Designing a nanobody against a putative lumazine-binding protein

The target is a putative lumazine-binding protein from Rhizobium.

Target sequence: MTRLFGVKNEVCTLWHERIDIWQFRHWQRLLQPCEFARPTTMGNTMRRDTELLDAIQIYFDALYACDLALFDQVFHPACSLFDADEGRITVDPIANYRQVIAKRVSPASRAQDREDEIILIDWLSPKAATVKVRPRIHANIFIDHLCFARGAEGWRIVAKVWHLESVKS

Starting nanobody, numbered sequentially rather than by an antibody scheme: EVQLVESGGGLVQAGGSLRLSCVASGITENPKMMAWYRQPPGNERDWVATIKSERKFYADSVKGRFTVSRDNAKNTLYLQMNSLEPEDTATYYCWDFKDEIWGQGTLVTVSS

Folding the sequences together gives this model.
């Protein structure tokens, strides 16, 4: 956090690359008096970030509630999920993952605490970003790389690489 | 259809050991991520251990005493329980992440 409070260019650069949703809101309040905060850039960044942040929230809500309408809104039909924990790449096309979500007993039905976090937003371009998130599904804490792209229908996930980070007791 | 059957529970004196087994049937591929849970009498189901590939995770209350493992050739998940304490008394359940199914449970009773 020390680099986020300096007047160095490195602090301002970090503003665009690594923010969780809680830190993003606090960062805006703490960094608005910063002489290197750029009101025009902040305004455009906030509008663009708001659209992407809304899409990420739809992702979290879709998994928390196992809501297929939200799932279909945020995932591109050509999306696949990948994991490599077994030393080989396992691939699940999105249609298969959709059936998993359809069968899952939702965390919402168990009134489970939400611990979802955005760790990093890494912009490739104004219409493409890789987002690192940490969702909780029941006892499991996952860490995901979500590749988002913005088309005519808005922001959608076109690829997800996931990893089981930890399990809560 | 995937089914999980636990076995190996029973009565054991404090300090003793048991090995639980969970056989998975009806699977199309080896389960990637499986877990053990337990439900003490009159209490909610608590997480015990998880295995994903070769990575193993344990609840603090069992760390160092319990070992989760599996034999992919037999589609069997194991829980080796050592240094058992009366507080370990519970019905132990096997769980499969992908299909989100539970076994029927196997009762472990640890007497003092």
């Amino acid at each position: 956090m020390t680099r986020l409070f300096g007047v160095k260019n490195e602090v301002c650069t970090l503003w665009h690359e690594r923010i969780d949703i809680w830190q993003f809101r606090h960062w805006q309040r703490l960094l608005q008096p910063c002489e290197f905060a750029r009101p025009t850039t902040m305004g455009n960044t906030m509008r663009r970030d708001t659209e992407l942040l809304d899409a990420i929230q739809i992702y979290f809500d879709a998994l928390y509630a196992c809501d297929l309408a939200l799932f279909d809104q945020v995932f591109h039909p050509a999306c696949s999920l990948f994991d490599a924990d077994e030393g080989r790449i396992t691939v699940d096309p999105i249609a298969n993952y959709r059936q998993v979500i359809a069968k899952r007993v939702s965390p919402a039905s168990r009134a489970q605490d939400r611990e979802d976090e955005i760790i990093l937003i890494d912009w490739l371009s104004p219409k493409a970003a890789t987002v690192k998130v940490r969702p909780r599904i029941h006892a499991n804490i996952f860490i995901d790389h979500l590749c988002f792209a913005r088309g005519a229908e808005g922001w959608r996930i076109v690829a997800k690489v996931w990893h089981l980070e930890s399990v809560k007791s | 259809e995937v089914q999980l059957v636990e076995s190996g529970g029973g009565l054991v004196q404090a300090g003793g050991s048991l090995r639980l087994s969970c056989v998975a049937s009806g699977i199309t591929e080896n389960p990637k991520m499986m877990a053990w849970y337990r439900q003490p009498p009159g209490n909610e189901r608590d997480w015990v251990a998880t295995i994903k590939s070769e990575r193993k995770f344990y609840a603090d209350s069992v760390k160092g005493r319990f070992t989760v493992s599996r034999d992919n050739a037999k589609n069997t998940l194991y829980l080796q329980m050592n240094s058992l304490e009366p507080e370990d008394t519970a019905t132990y359940y096997c769980w499969d992440f992908k299909d989100e199914i539970w076994g029927q449970g196997t009762l472990v009773t640890v007497s003092s």

All structures and effects on binding described here are computed predictions, and none has been measured in a laboratory.

What happens with Thr50Pro, which replaces a residue in the nanobody's CDR2 that rests against target Val167? The variant ranks far worse than the starting design, which remains the current lead. The model cannot place it reliably on the target. Proline lacks a backbone NH and restricts the chain, so it may distort the strand that presents CDR2.

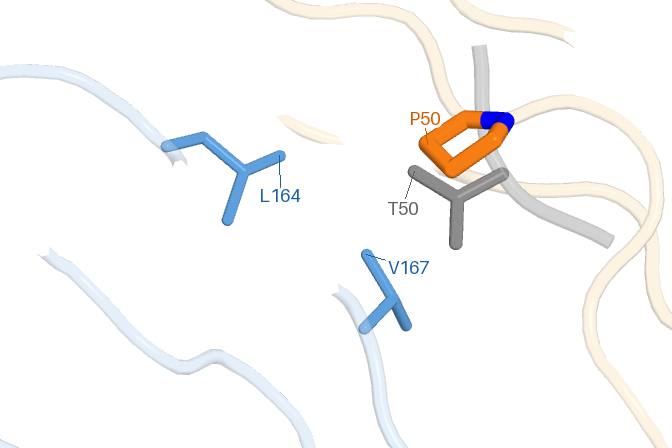
Thr50Pro is shown with the old side chain in gray, the new one in orange, and target Leu164 and Val167 in blue. Here and below, any dashes link polar atoms that lie close in one sampled model; a bond that most other predictions lack is treated as absent in the text.

How does Ser53Arg fare, at a CDR2 serine that touches target Glu86? It brings a large predicted loss, and the binding pose becomes uncertain. Although a positive charge looks suited to this acidic loop, arginine may be too bulky for the position.

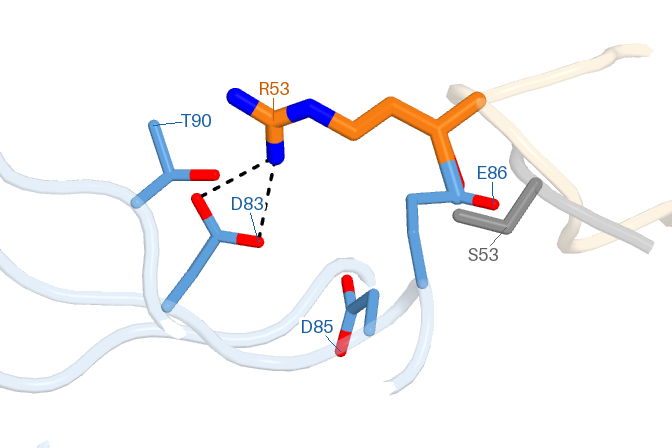
Ser53Arg is shown with target Asp83, Asp85, Glu86 and Thr90.

What does Phe57Met do, given that this CDR2 ring lies across target Leu164, Ser166 and Val167? The design is far inferior by the score. No dependable complex emerges, which suggests that a flexible hydrophobic chain cannot stand in for the broad, flat ring.

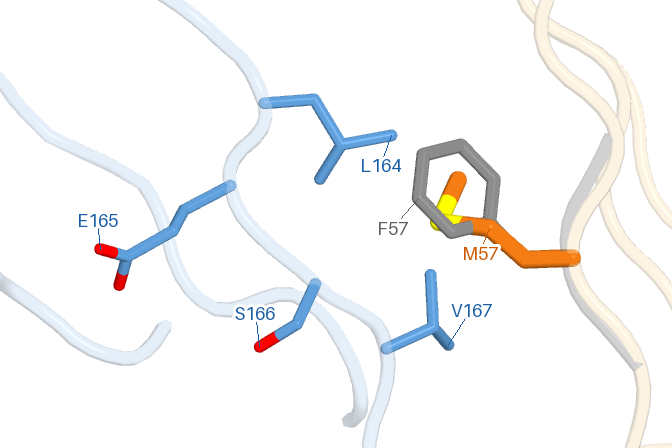
Phe57Met is laid onto the earlier design's pose beside target Leu164, Glu165, Ser166 and Val167.

What follows from Arg55Glu, where the CDR2 arginine forms a salt bridge with target Asp85, packs against and hydrogen-bonds to His163, and bonds to the Leu164 backbone? The variant is predicted to bind much more weakly, and its placement is unresolved. Glutamate cannot donate those hydrogen bonds and would probably repel target Asp85.

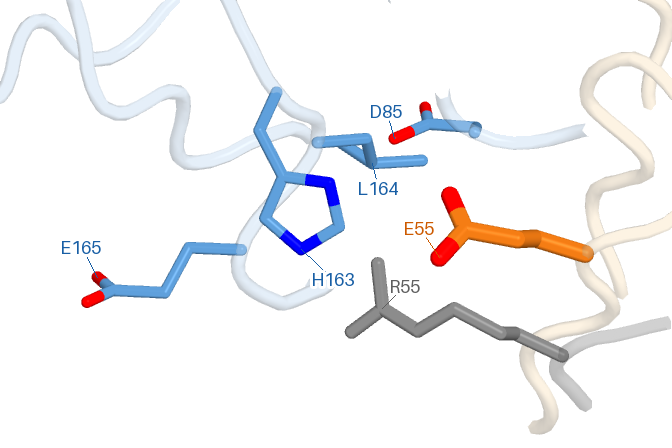
Arg55Glu appears with target Asp85, His163, Leu164 and Glu165.

How does Phe57Gly compare, at the ring that covers target Leu164, Ser166 and Val167? It ranks worse than the current lead, with no trustworthy pose. Glycine presumably leaves that surface uncovered, though the contacts do not explain why it costs less than methionine.

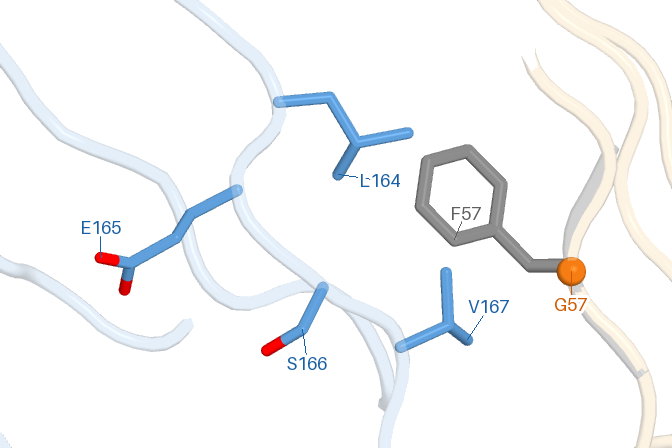
Phe57Gly is overlaid on the earlier pose with target Leu164, Glu165, Ser166 and Val167.

What is the effect of Phe97Pro in CDR3, where the original ring meets target Phe142? By the model, this design is much less likely to bind, and it finds no clear position on the target. Proline removes an aromatic contact and may also bend the short loop.

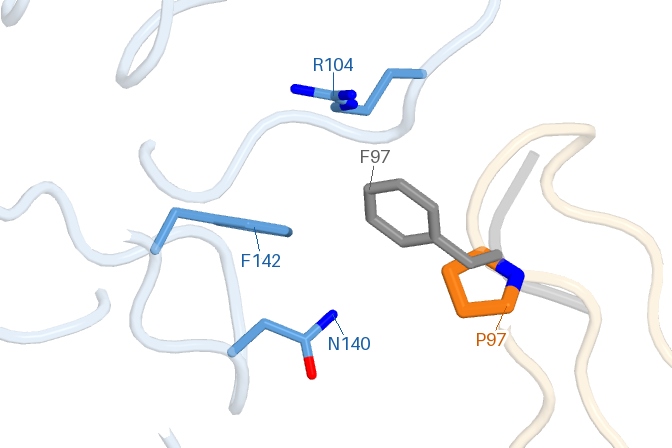
Phe97Pro is shown near target Arg104, Asn140 and Phe142.

What about Phe57Leu, back at the CDR2 contact with target Leu164, Ser166 and Val167? The predicted loss is large, and the pose is again uncertain. With both leucine and methionine falling short, ring shape seems to matter here beyond hydrophobicity alone.

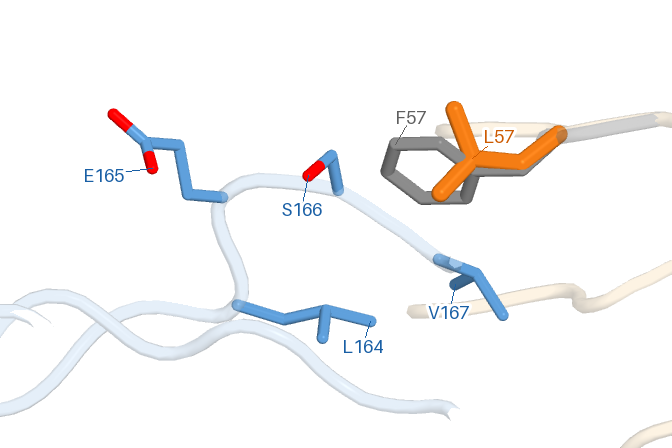
Phe57Leu is laid onto the earlier pose next to target Leu164, Glu165, Ser166 and Val167.

Where does Lys52Pro rank, when the CDR2 lysine bridges to target Asp83 and Asp85 and lies against Trp162 and Leu164? It is inferior by the score, and the model settles on no convincing arrangement. Lysine likely suits this site because its hydrocarbon stem can pack while its charged tip reaches the acids. Proline has neither the reach nor the charge.

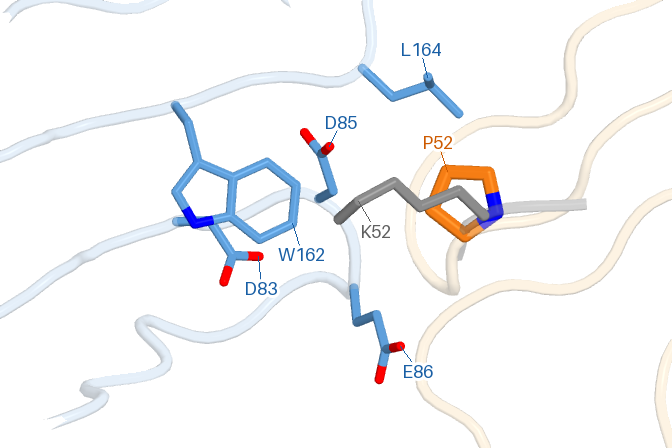
Lys52Pro appears among target Asp83, Asp85, Glu86, Trp162 and Leu164.

What comes of Lys32Tyr, at a CDR1 lysine that leans on target Glu86? The variant ranks better and becomes the current lead. Tyr32 keeps that contact and also reaches target Thr90 and Trp162, while the nanobody's Phe97 now touches Trp162 too. The ring probably offers more packing surface than the lysine, which makes no salt bridge here.

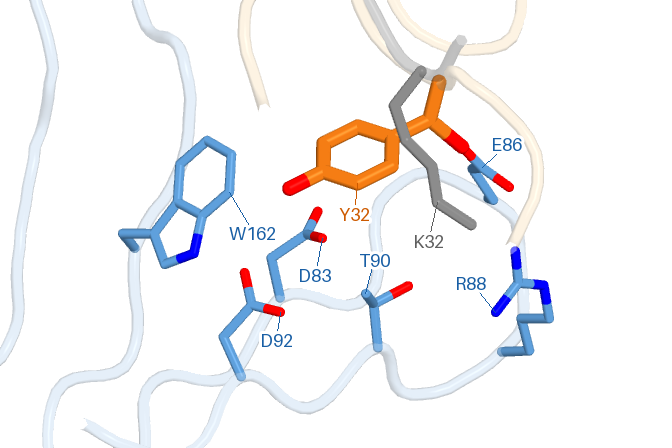
Lys32Tyr is shown with target Asp83, Glu86, Arg88, Thr90, Asp92 and Trp162.

How does Asp99His fare, at a CDR3 residue that only grazes target Lys103? It gives a predicted gain and joins Tyr32 in the current lead. Histidine likewise only brushes Lys103 in this trial, while nanobody Trp47 and Phe57 lose contact with target Ser169 and Ser166, respectively. These contacts do not explain the gain.

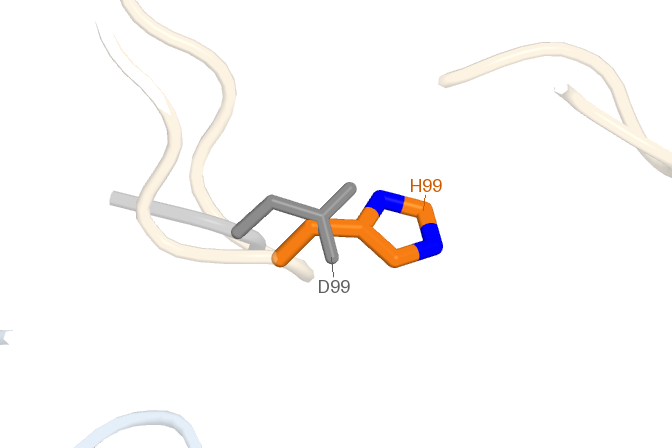
Asp99His is shown with no target residue close enough to be drawn.

What does Phe97Trp do, now that the phenylalanine sits against target Phe142 and Trp162? It ranks far worse than the current lead. Tryptophan keeps target Phe142 and reaches Arg104 and Ile137 but leaves Trp162, while nanobody Trp47 and Phe57 regain target Ser169 and Ser166. The larger ring may have to sit in a less suitable orientation, which the added contacts do not offset.

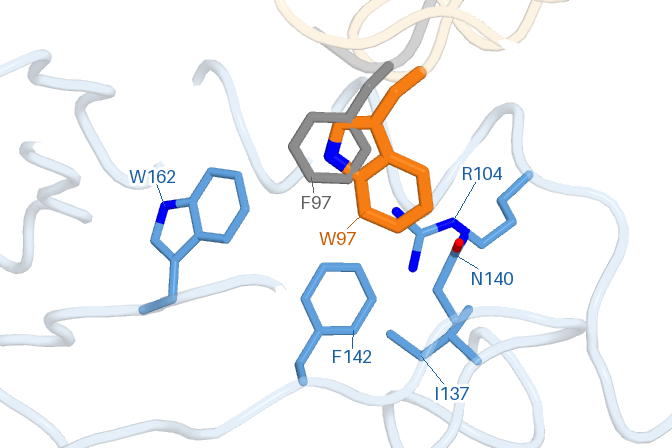
Phe97Trp appears with target Arg104, Ile137, Asn140, Phe142 and Trp162.

What happens with Thr50Asp, at the threonine touching target Val167? Binding is predicted to be much weaker, and no reliable pose is found. A charge beside valine is probably costly to strip of water. Together with the proline trial, this suggests a need for a neutral residue that leaves the backbone undisturbed.

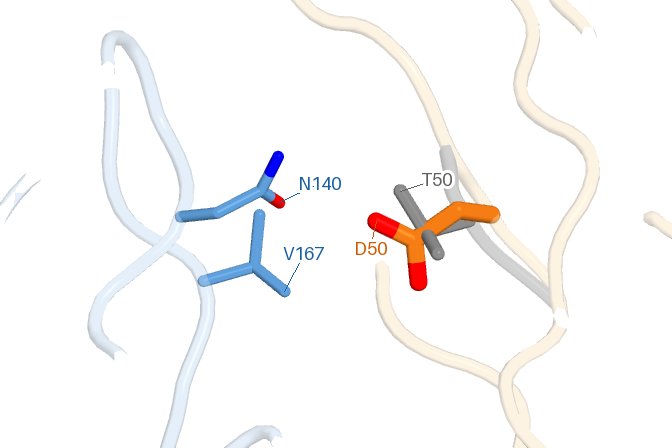
Thr50Asp is overlaid on the earlier pose beside target Asn140 and Val167.

How does Met33Phe compare, where the CDR1 methionine contacts target Leu164? It is far superior by the score and is carried forward in the current lead. Phe33 retains target Leu164 and adds Phe142 and Trp162, although nanobody Tyr32 gives up its own contact with Trp162. The rigid ring likely fills this aromatic, hydrophobic patch more completely than methionine.

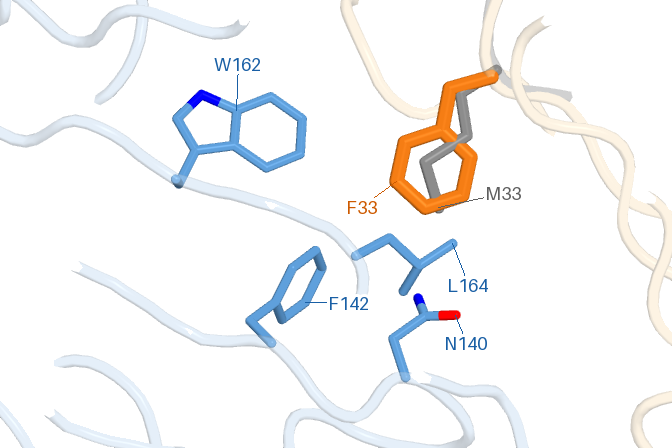
Met33Phe is shown with target Asn140, Phe142, Trp162 and Leu164.

What follows from Arg55Thr, when the arginine pairs with target Asp85 and hydrogen-bonds to His163 and the backbone of Leu164 and Glu165? The model rates this design less likely to bind. Threonine holds no lasting contact with the target, and a salt bridge between nanobody Glu44 and target Arg110 also disappears. Since a neutral replacement loses ground too, arginine's length and positive, hydrogen-donating tip appear useful in themselves.

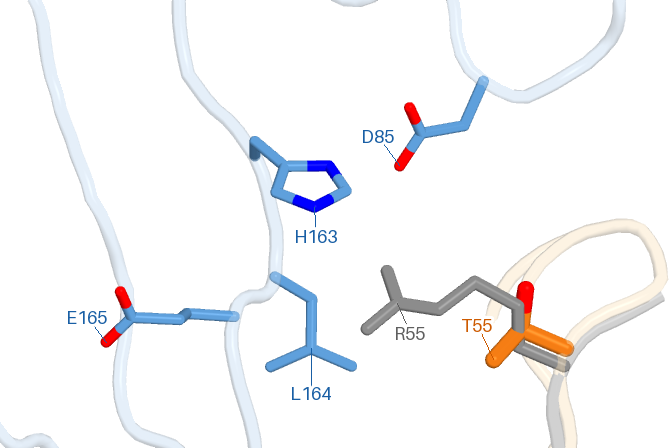
Arg55Thr appears beside target Asp85, His163, Leu164 and Glu165.

What about Phe97Tyr, which adds a hydroxyl to the ring touching target Phe142 and Trp162? The ranking is about the same, and the current lead keeps phenylalanine. Tyrosine holds target Trp162 but not Phe142, and nanobody Glu44 loses its bridge to target Arg110. Unlike proline or tryptophan, tyrosine preserves a single aromatic ring, which may be why it is tolerated.

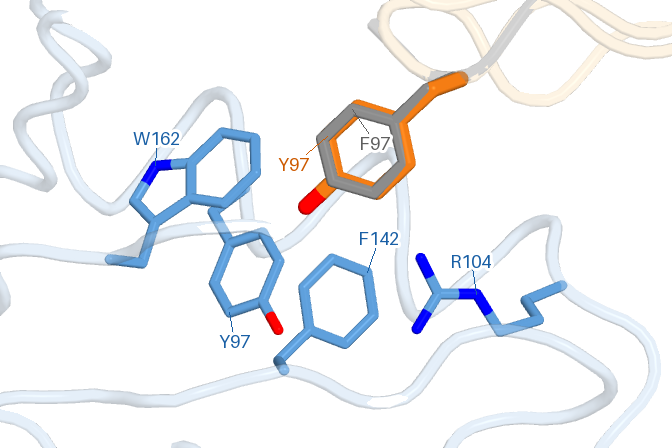
The nanobody's Phe97Tyr is shown with the target's own Tyr97, Arg104, Phe142 and Trp162.

Where does Tyr32Arg rank, with the tyrosine lying against target Glu86 and Thr90? It is roughly level by the score, so Tyr32 stays. Arginine forms a salt bridge with target Glu86 but also comes close to the target's positive Arg88. The attraction may be offset by that repulsion and by the lost packing.

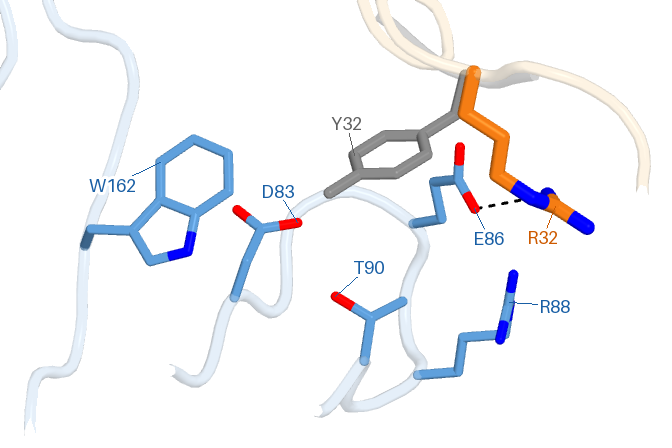
Tyr32Arg appears with target Asp83, Glu86, Arg88, Thr90 and Trp162.

How does Phe57Thr fare, with the ring now resting on target Leu164 and Val167? It ranks far worse than the current lead. Threonine only skims target Val167, and nanobody Arg55 loses its salt bridge to target Asp85, so the ring may steady its CDR2 neighbor as well as cover the hydrophobic surface.

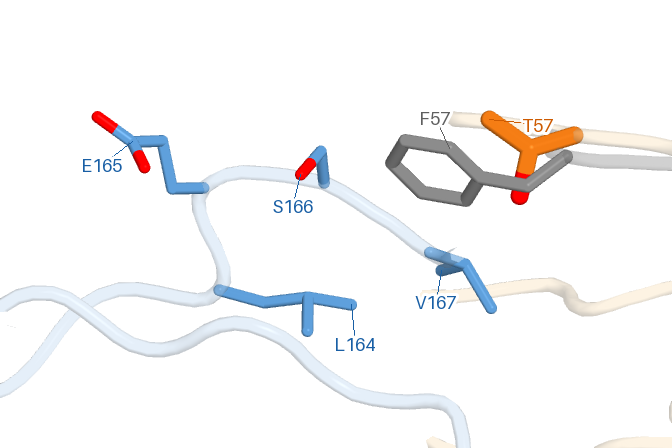
Phe57Thr is shown with target Leu164, Glu165, Ser166 and Val167.

What is the effect of Ser53Gly, at a serine now in only glancing contact with target Asp85 and Glu86? Predicted binding is essentially unchanged, and the mutation is not kept. Glycine makes a backbone hydrogen bond to target Glu86. Set beside the arginine trial, this suggests that small size matters more here than the serine hydroxyl.

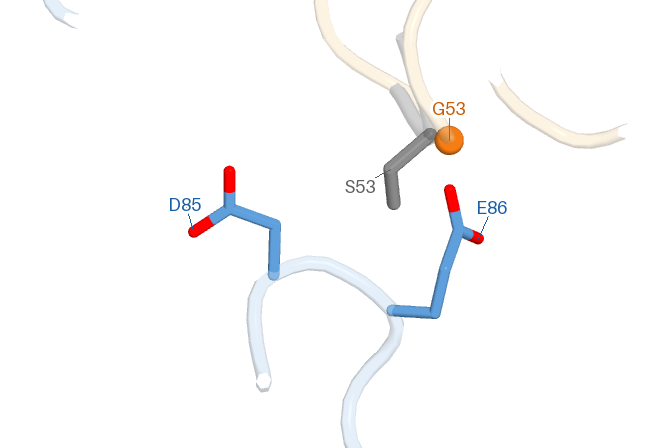
Ser53Gly is shown beside target Asp85 and Glu86.

Which design is best overall? It carries Lys32Tyr/Met33Phe/Asp99His, ranks far better than the start and has a confidently predicted interface.

Final sequence: EVQLVESGGGLVQAGGSLRLSCVASGITENPYFMAWYRQPPGNERDWVATIKSERKFYADSVKGRFTVSRDNAKNTLYLQMNSLEPEDTATYYCWDFKHEIWGQGTLVTVSS

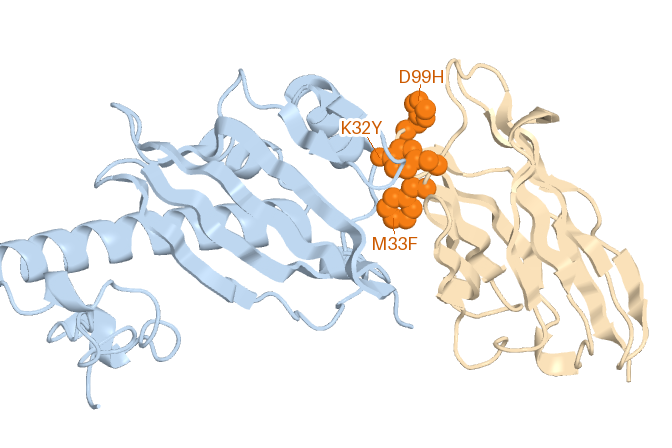
The whole final complex has the target in pale blue, the nanobody in pale orange and the side chains that differ from the start as orange spheres.

What does this target want from a binder? The predictions favor aromatic rings over the patch formed by target Phe142, Trp162, Leu164 and Val167: phenylalanine at nanobody positions 33 and 57, and phenylalanine or tyrosine at 97. They also favor long, positive side chains in CDR2, with Lys52 pairing with target Asp83 and Asp85, and Arg55 reaching target Asp85, His163 and the nearby backbone. Nanobody position 32 accepts tyrosine or arginine, position 50 suits threonine, and position 53 suits a small serine or glycine. Histidine is preferred to aspartate at 99 for unclear reasons, though the final model gives it a backbone hydrogen bond to target Lys103. Nanobody Glu44 and Glu100 form modelled salt bridges with target Arg110 and Arg104, and nanobody Trp47 covers target Ala139, Val167 and Lys168, but no trial tests them. The predictions argue against proline at nanobody positions 50, 52 or 97, acids at 50 or 55, threonine at 55, arginine at 53, tryptophan at 97 and loss of the ring at 57.